How does a small helical protein grip a surface where exposed aromatic rings sit beside charged side chains? Rings offer nonpolar area to cover, while charges give up water at a cost that a partner must repay. That is the problem posed by this site on a Stage 0 sporulation protein A homolog from Lachnospiraceae, whose sequence here may be a single domain. Every complex is a computer model, and every binding outcome a prediction rather than a measurement.

Target sequence: MVNIAICDDDRKAGQAIKSVTEICCRKVKGLYGLKVFEKSSQLLYEVEEGGRFDILILDIELPRTDGMALAEKVKSFLPDVIVIFVTAYEKYVYESFKVGPYRFVPKTQMDSMLPSALEGALRLAAEQEGRFYVVENRKILEKIPVKSIAYIWHQGKYAYIEKTDGGSIKVRKSLKQVFAELPAEDFVWVDRGYIAGLLHIERIAGNEVILTNGIRLSVSQDRLADLKGQVRAYWMERG

Starting 80-residue binder: NSSSSSSSSERERRKKERHDDFLFQQLQQLFKKAEGNEELQKKIAKLALEIQKAYDKGKDIEEVFEESMEKIEELKEELQ

This is the structural model for those sequences.
Amino acid sequence: MVNIAICDDDRKAGQAIKSVTEICCRKVKGLYGLKVFEKSSQLLYEVEEGGRFDILILDIELPRTDGMALAEKVKSFLPDVIVIFVTAYEKYVYESFKVGPYRFVPKTQMDSMLPSALEGALRLAAEQEGRFYVVENRKILEKIPVKSIAYIWHQGKYAYIEKTDGGSIKVRKSLKQVFAELPAEDFVWVDRGYIAGLLHIERIAGNEVILTNGIRLSVSQDRLADLKGQVRAYWMERG
Amino acid sequence: NSSSSSSSSERERRKKERHDDFLFQQLQQLFKKAEGNEELQKKIAKLALEIQKAYDKGKDIEEVFEESMEKIEELKEELQ
């Protein structure tokens, strides 16, 4: 679910931005939440109380506040929030760039430029949402960043998810179940006993996959050619 | 046939998004490196908006990318 906040003290402008945003969101698969804030203090209060937003659409000129300062404050709570500035004046482009926004949209060109910016932001937000794996066992419920999973192996009734920081989490699932639940483009079978995160494969040498953390995973002979092909394709796309 | 049209349109959209994201990321990095040079930072920010406008107007994706990379290289030379 992608959550979007709009902050603009001009009620008509805020409703116009909302209407464009709703049209863009209806074109995308998945659920979205949309909230309009007429006061920066209301947005900030909600974020401070644990409210979460993936996309923030802000007017730079807000009464009694600097929209850029508001964006920086929100980012301190929500570091992955995607910021789109919408403003009447292009003179703010330079100052807005200091905040590191995803895009800047002049209000005079909102009908054409805001949909394009939102399409990109929605794509990025969806990629960020799909970048977590939810782990649950009797003791914990936890979201694990997909990029933090180095490799996965199985013993007995449990799959062991080995994180790059050295942490290990066991789940009562087969490797096939875990693999089916992970983003297919980010993981590869090393053999029947191992799944590796493609991001963390440093090298394939002989019959071993060597991970960036130094772990070595054996590769079965009949898997090696396909594995090399998958890793090569991943590096070419990312490279 | 609609599947074919959708697939072609999707490839163009992803290509545009990858080029746009790459260009914007280059400009953000360059902007940070130009700290202390307000004149150069303003040029970088202005270029970022011009790129967004060019893509919005539906200009050729490859042409916009190539022209933008040339301008980015000129700005990098000014930084040196």

The binder meets the target with its first two helices. Each mutant carries one or two swaps and is compared with the working design, the best binder up to that point.

What does D20Q+A45N do? In helix 1, the binder's D20 forms a salt bridge with target R103, and in helix 2, A45 rests against target V93, Y94 and F97. Predicted binding is reduced. The mutant has no reliable placement on the target. Losing a charge pair could be responsible, as could pushing a larger, polar amide into a nonpolar patch, and the two cannot be separated.

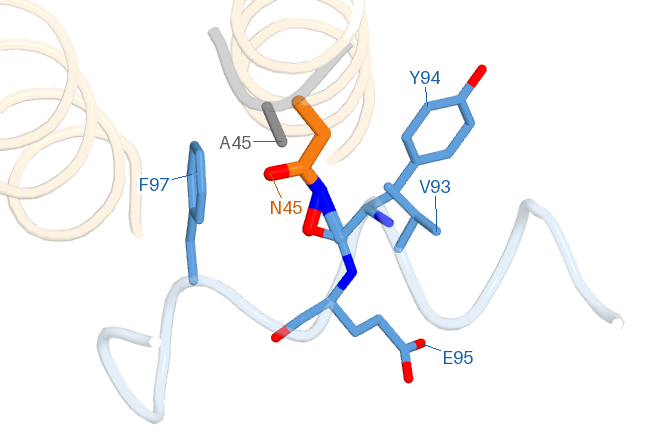
A45N beside target V93, Y94 and F97, with the old side chain in gray, the new one in orange and target residues in blue. In every panel, a dashed line is a polar contact in that particular model; some don't hold up in repeat predictions, and the text doesn't count them.

How does D56A compare? In helix 2, D56 hydrogen-bonds to target S112 and lies against both S112 and M113. The mutant comes out ahead in the prediction and becomes the working design. Alanine only grazes those two residues. The likely lesson is that one hydrogen bond does not repay the cost of partly stripping water from a carboxylate beside a methionine.

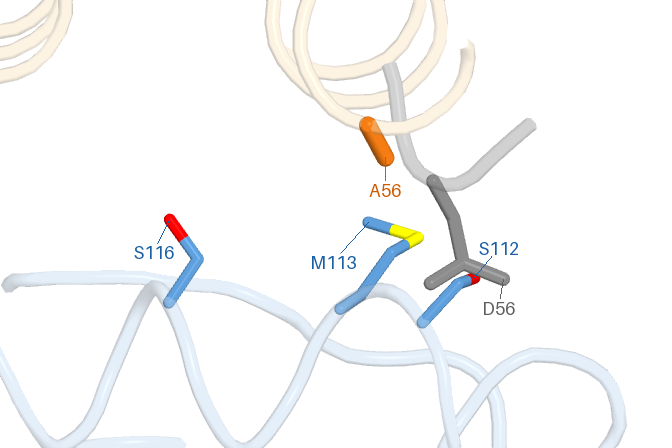
D56A with target S112, M113 and S116.

Does N1V matter? N1, in the binder's opening loop, has no lasting contact with the target. Predicted binding is unchanged. Valine finds no partner either, and although the binder's D21 loses its salt bridge to target R123, that link seems dispensable.

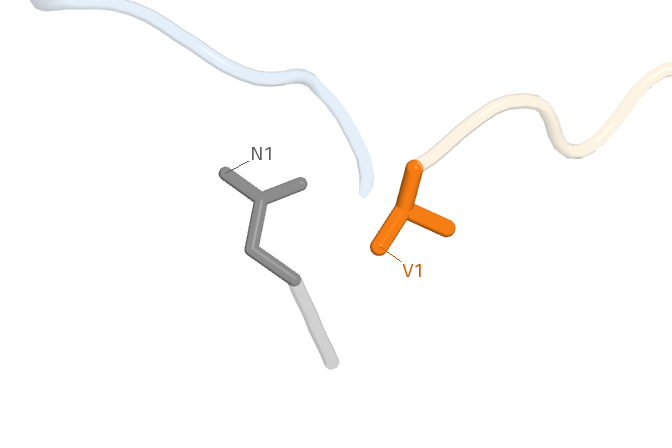
N1V, with the old binder overlaid on the new pose and no target residue near enough to show.

What follows from D21M? In helix 1, D21 hydrogen-bonds to and packs against target Y102, and pairs with R103 and R123. The result is a large predicted loss. No dependable pose emerges, probably because methionine can replace neither the charge nor the hydrogen bonding of aspartate.

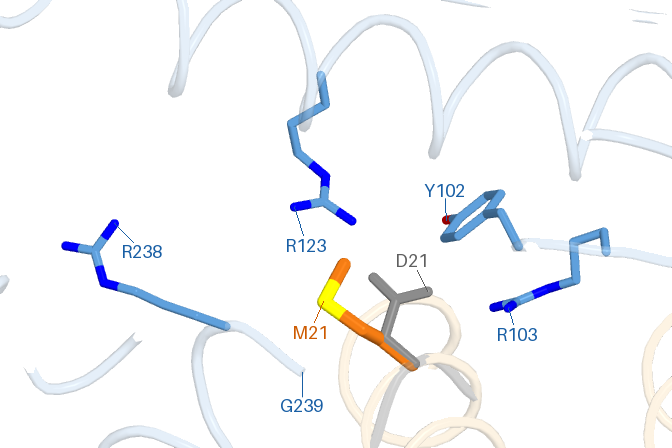
D21M overlaid on the earlier design's pose, near target Y102, R103 and R123.

What about D20L+Q52E? D20 pairs with target R103, while Q52 in helix 2 lies against R103 and M113 and hydrogen-bonds to the F104 backbone. Predicted affinity is lower, and the binder's position becomes uncertain. Leucine cannot form the salt bridge, and glutamate lacks the amide's ability to donate a hydrogen bond. Both mutants lacking D20 fall behind, but each carries a second swap that could explain it.

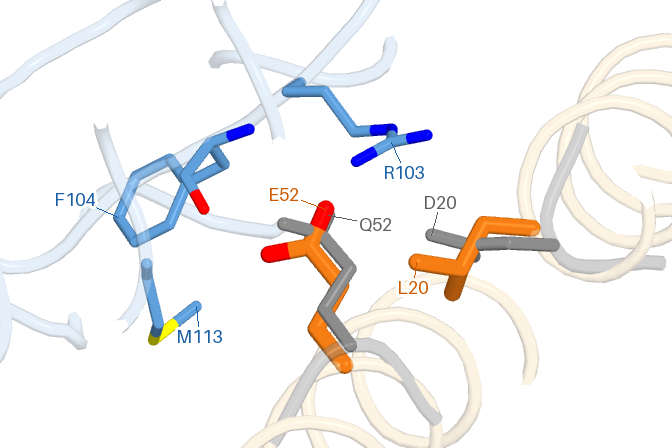
Q52E and D20L with target R103, F104 and M113.

Does S6Q change anything? S6, early in helix 1, has no steady target partner. The swap is predicted to be harmless, though no help. Glutamine also stays off the target, so this is presumably one polar residue replacing another in solvent.

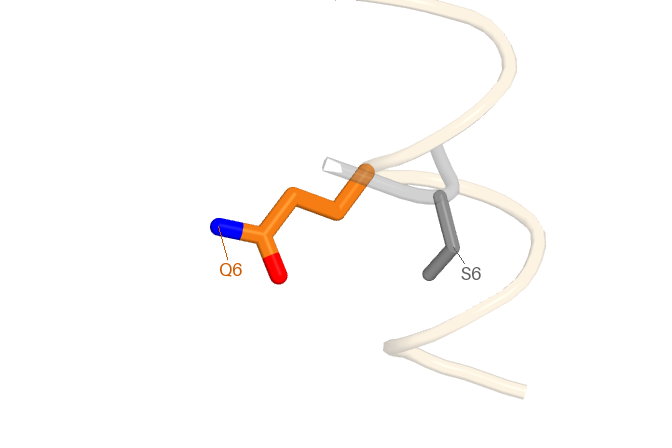
S6Q, with the old binder overlaid on the new pose and no target residue within range.

How does E10P fare? E10 in helix 1 makes no persistent contact with the target. The prediction stays about level. The pose shifts, proline touches target G239, and the binder's L49 leaves target F104. Proline usually disturbs a helix, but may be tolerated this near its start.

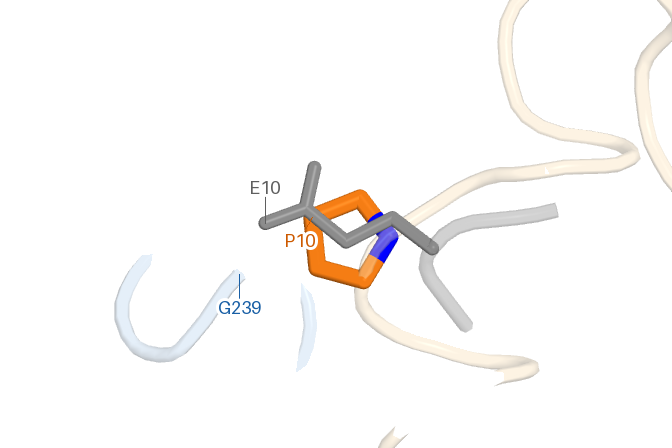
E10P and target G239, with the old binder overlaid on the new pose.

What happens with D21W? The aspartate again starts among target Y102, R103 and R123. This mutant comes out behind in the prediction, with no trustworthy pose. Tryptophan can stack against arginine, yet like methionine it falls short here, which suggests that the site prefers a compact negative charge to nonpolar bulk.

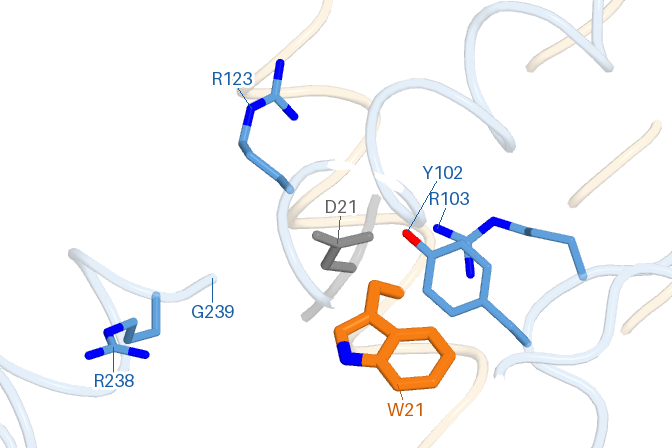
D21W near target Y102, R103 and R123.

Where does F22Y+F31N land? Both positions lie in helix 1, with F22 against target W235 and F31 against Y94, F97 and K98. Predicted binding is sharply reduced, and the model cannot settle the binder in place. Tyrosine adds only a hydroxyl, whereas asparagine removes a whole ring from an aromatic cluster. F31N is thus the likelier cause, though it is not isolated.

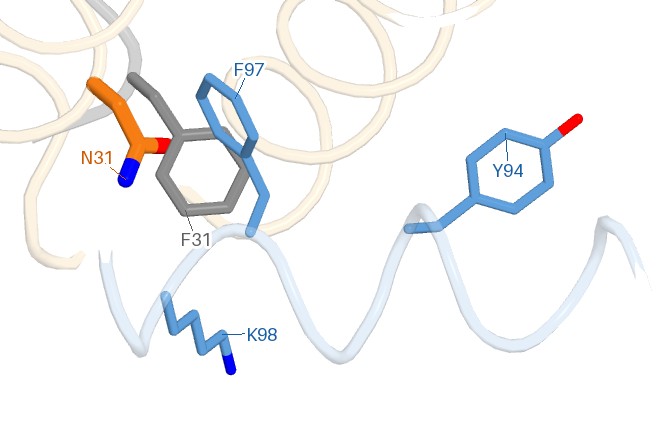
F31N with target Y94, F97 and K98.

What is the effect of Q41P? In helix 2, Q41 packs against target Y94 and hydrogen-bonds to it. The swap is predicted to be harmful. Proline hardly reaches Y94, and the binder also loses the contacts of E38 with Y94 and of L49 with target V93. Proline has no backbone NH to maintain the helix, so a local distortion may compound the missing hydrogen bond.

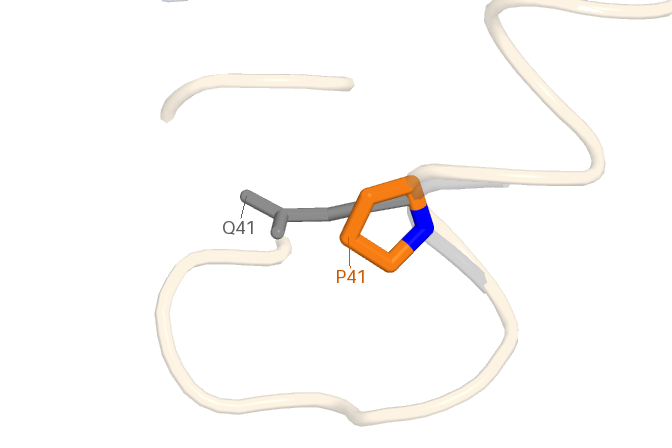
Q41P, with the old binder overlaid on the new pose and no target residue close enough to draw.

How does F22E turn out? The binder's F22 ring leans on target W235. There is no clear predicted gain or loss. Glutamate holds no target contact, while binder K16 gains a hydrogen bond to target S116 and binder E17 packs against R123. The ring appears optional, which strengthens the suspicion of F31N in the earlier pair.

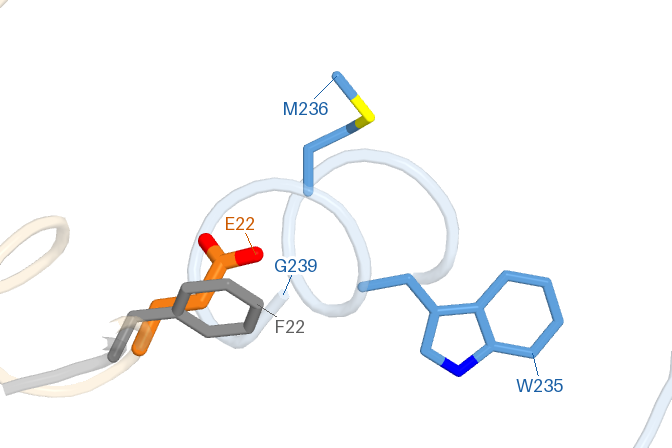
F22E near target W235, M236 and G239.

Does Q26E make a difference? Q26 in helix 1 does not steadily engage the target. Predicted affinity holds about where it was. Glutamate remains unengaged too, so its charge probably stays in water.

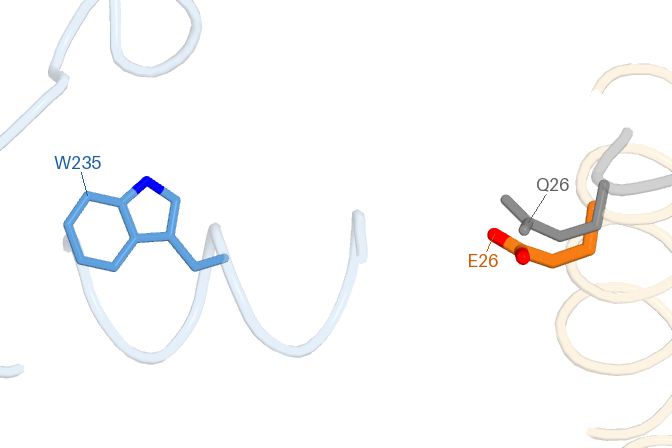
Q26E with target W235.

What comes of Q28R? In helix 1, Q28 lies against target F97 and G100 and hydrogen-bonds to the P101 backbone. Predicted binding is essentially unchanged. Arginine keeps the F97 contact and the hydrogen bond, but brings positive charge near target R103, and the binder's F24 loses touch with target Y102. The retained contacts apparently suffice.

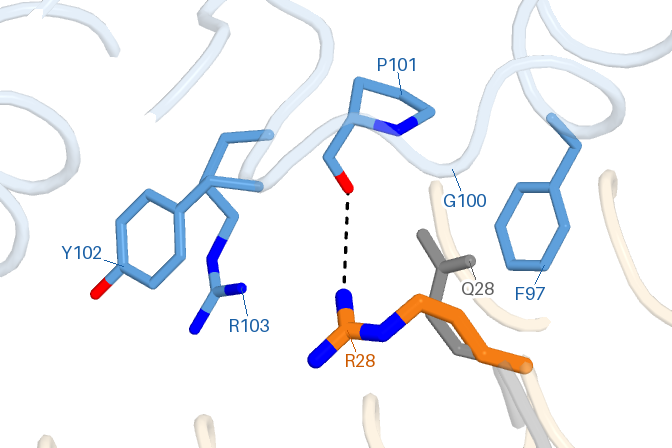
Q28R with target F97, G100, P101 and R103.

And N1M? The binder's terminal asparagine has no regular target partner. The mutant ties with the working design in the prediction. Methionine, like valine, gains no lasting contact, as expected of a loose chain end.

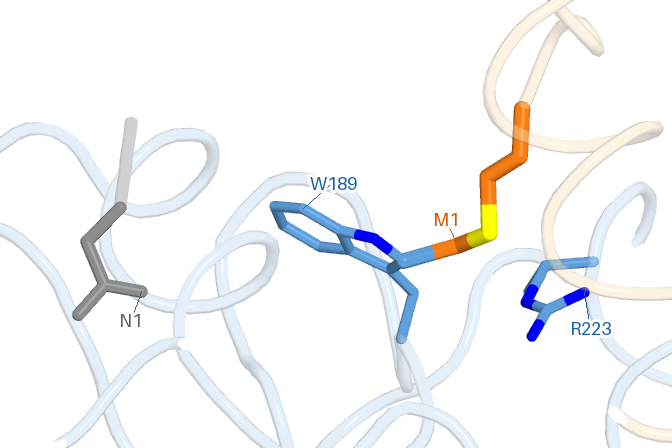
N1M with target W189 and R223, the old binder overlaid on the new pose.

What does E17L+F24Q yield? In helix 1, E17 pairs with target R123 but also sits near the like-charged E119, and F24 packs against target F97, Y102 and R103. The outcome is a large predicted gain, and this mutant becomes the working design. Leucine packs against target E119 and G120, while glutamine merely brushes R103. Binder R13 now rests on E119, and Q28 loses its hydrogen bond to the P101 backbone. Leucine plausibly removes a repulsion and covers the space beside a glycine, but neither swap is made alone, so the credit cannot be divided.

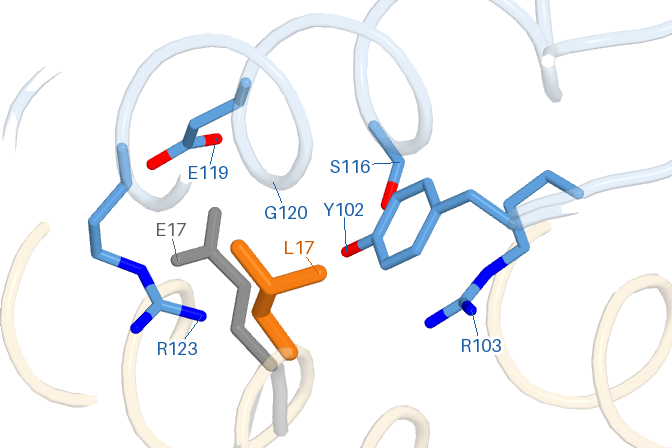
E17L with target E119, G120 and R123.

How does F31L+F65L compare? F31 contacts target Y94, F97 and K98, whereas F65 in helix 3 has no stable target contact. Predicted affinity is much lower. L31 keeps F97 and K98 but no longer reaches Y94, and L65 stays off the target. The binder's D20 gains packing on R103, L27 on F97, and Q28 a hydrogen bond to the F97 backbone, while R13 stops packing on E119. Leucine may be too small to span the aromatic patch, although F65L could also unsettle the binder's own fold.

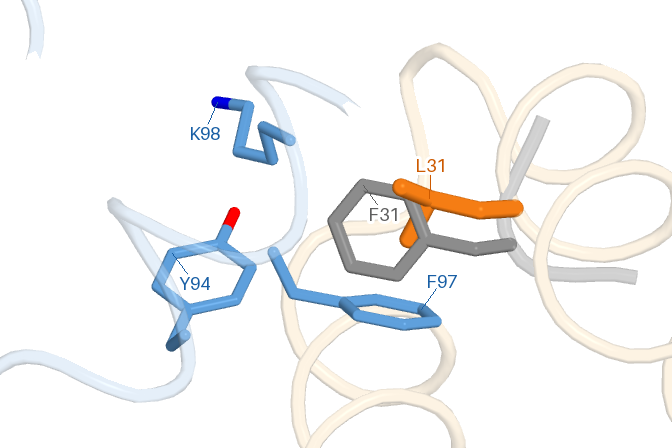
F31L with target Y94, F97 and K98.

What does L17K do? The binder's L17 sits against target E119 and G120. The mutant comes out far behind in the prediction. Lysine packs on E119 and forms a salt bridge with it, but the G120 contact disappears, and binder R13 loses both its packing and its salt bridge with E119. Lysine seems to take over an existing partner instead of adding one. With oppositely charged E119 and R123 nearby, either sign at position 17 may meet some repulsion, which leucine avoids.

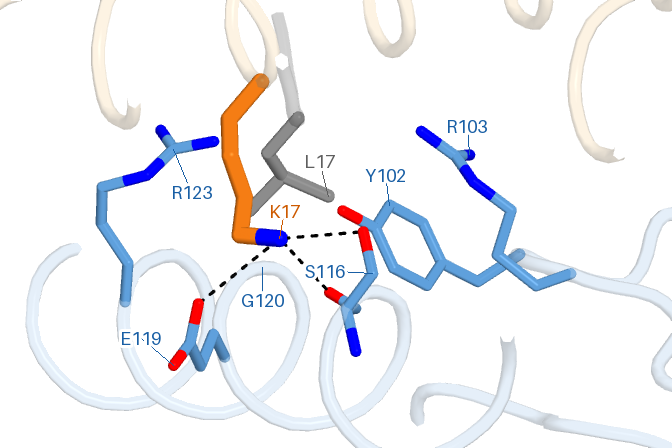
L17K with target E119, G120 and R123.

The best design overall carries D56A+E17L+F24Q. It comes out far ahead of the start in the prediction, with a confidently modeled interface.

Final binder: NSSSSSSSSERERRKKLRHDDFLQQQLQQLFKKAEGNEELQKKIAKLALEIQKAYAKGKDIEEVFEESMEKIEELKEELQ

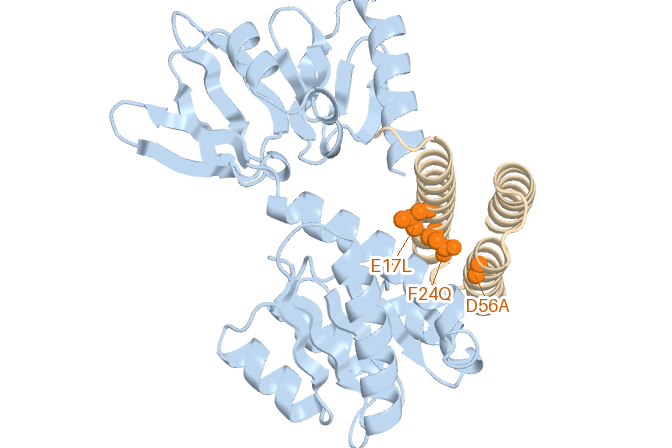
The whole final complex, with the target in pale blue, the binder in pale orange and side chains that differ from the start as orange spheres.

The predictions favor a binder that covers the target's V93, Y94 and F97 patch, with phenylalanine at 31, small alanines at 45 and 48, leucine at 49 and glutamine at 41 to hydrogen-bond with Y94. Of these, only position 41 is changed alone. Around target Y102 and R103, they favor aspartate at 21 most clearly, with less direct support for aspartate at 20 and for glutamine at 52, which reaches the F104 backbone.

Beside target E119 and G120, the preferred residue is a neutral leucine at 17, found together with glutamine at 24 and leaving R13 to pair with E119. Near target S112 and M113, alanine at 56 is favored over aspartate. Binder R18 and K53 add salt bridges to target E237 and E90, though neither is varied. Positions 1, 6, 10, 22, 26 and 28 tolerate the single swaps tried. The models argue against nonpolar bulk at 21, lysine at 17, proline at 41 and, probably, giving up the ring at 31.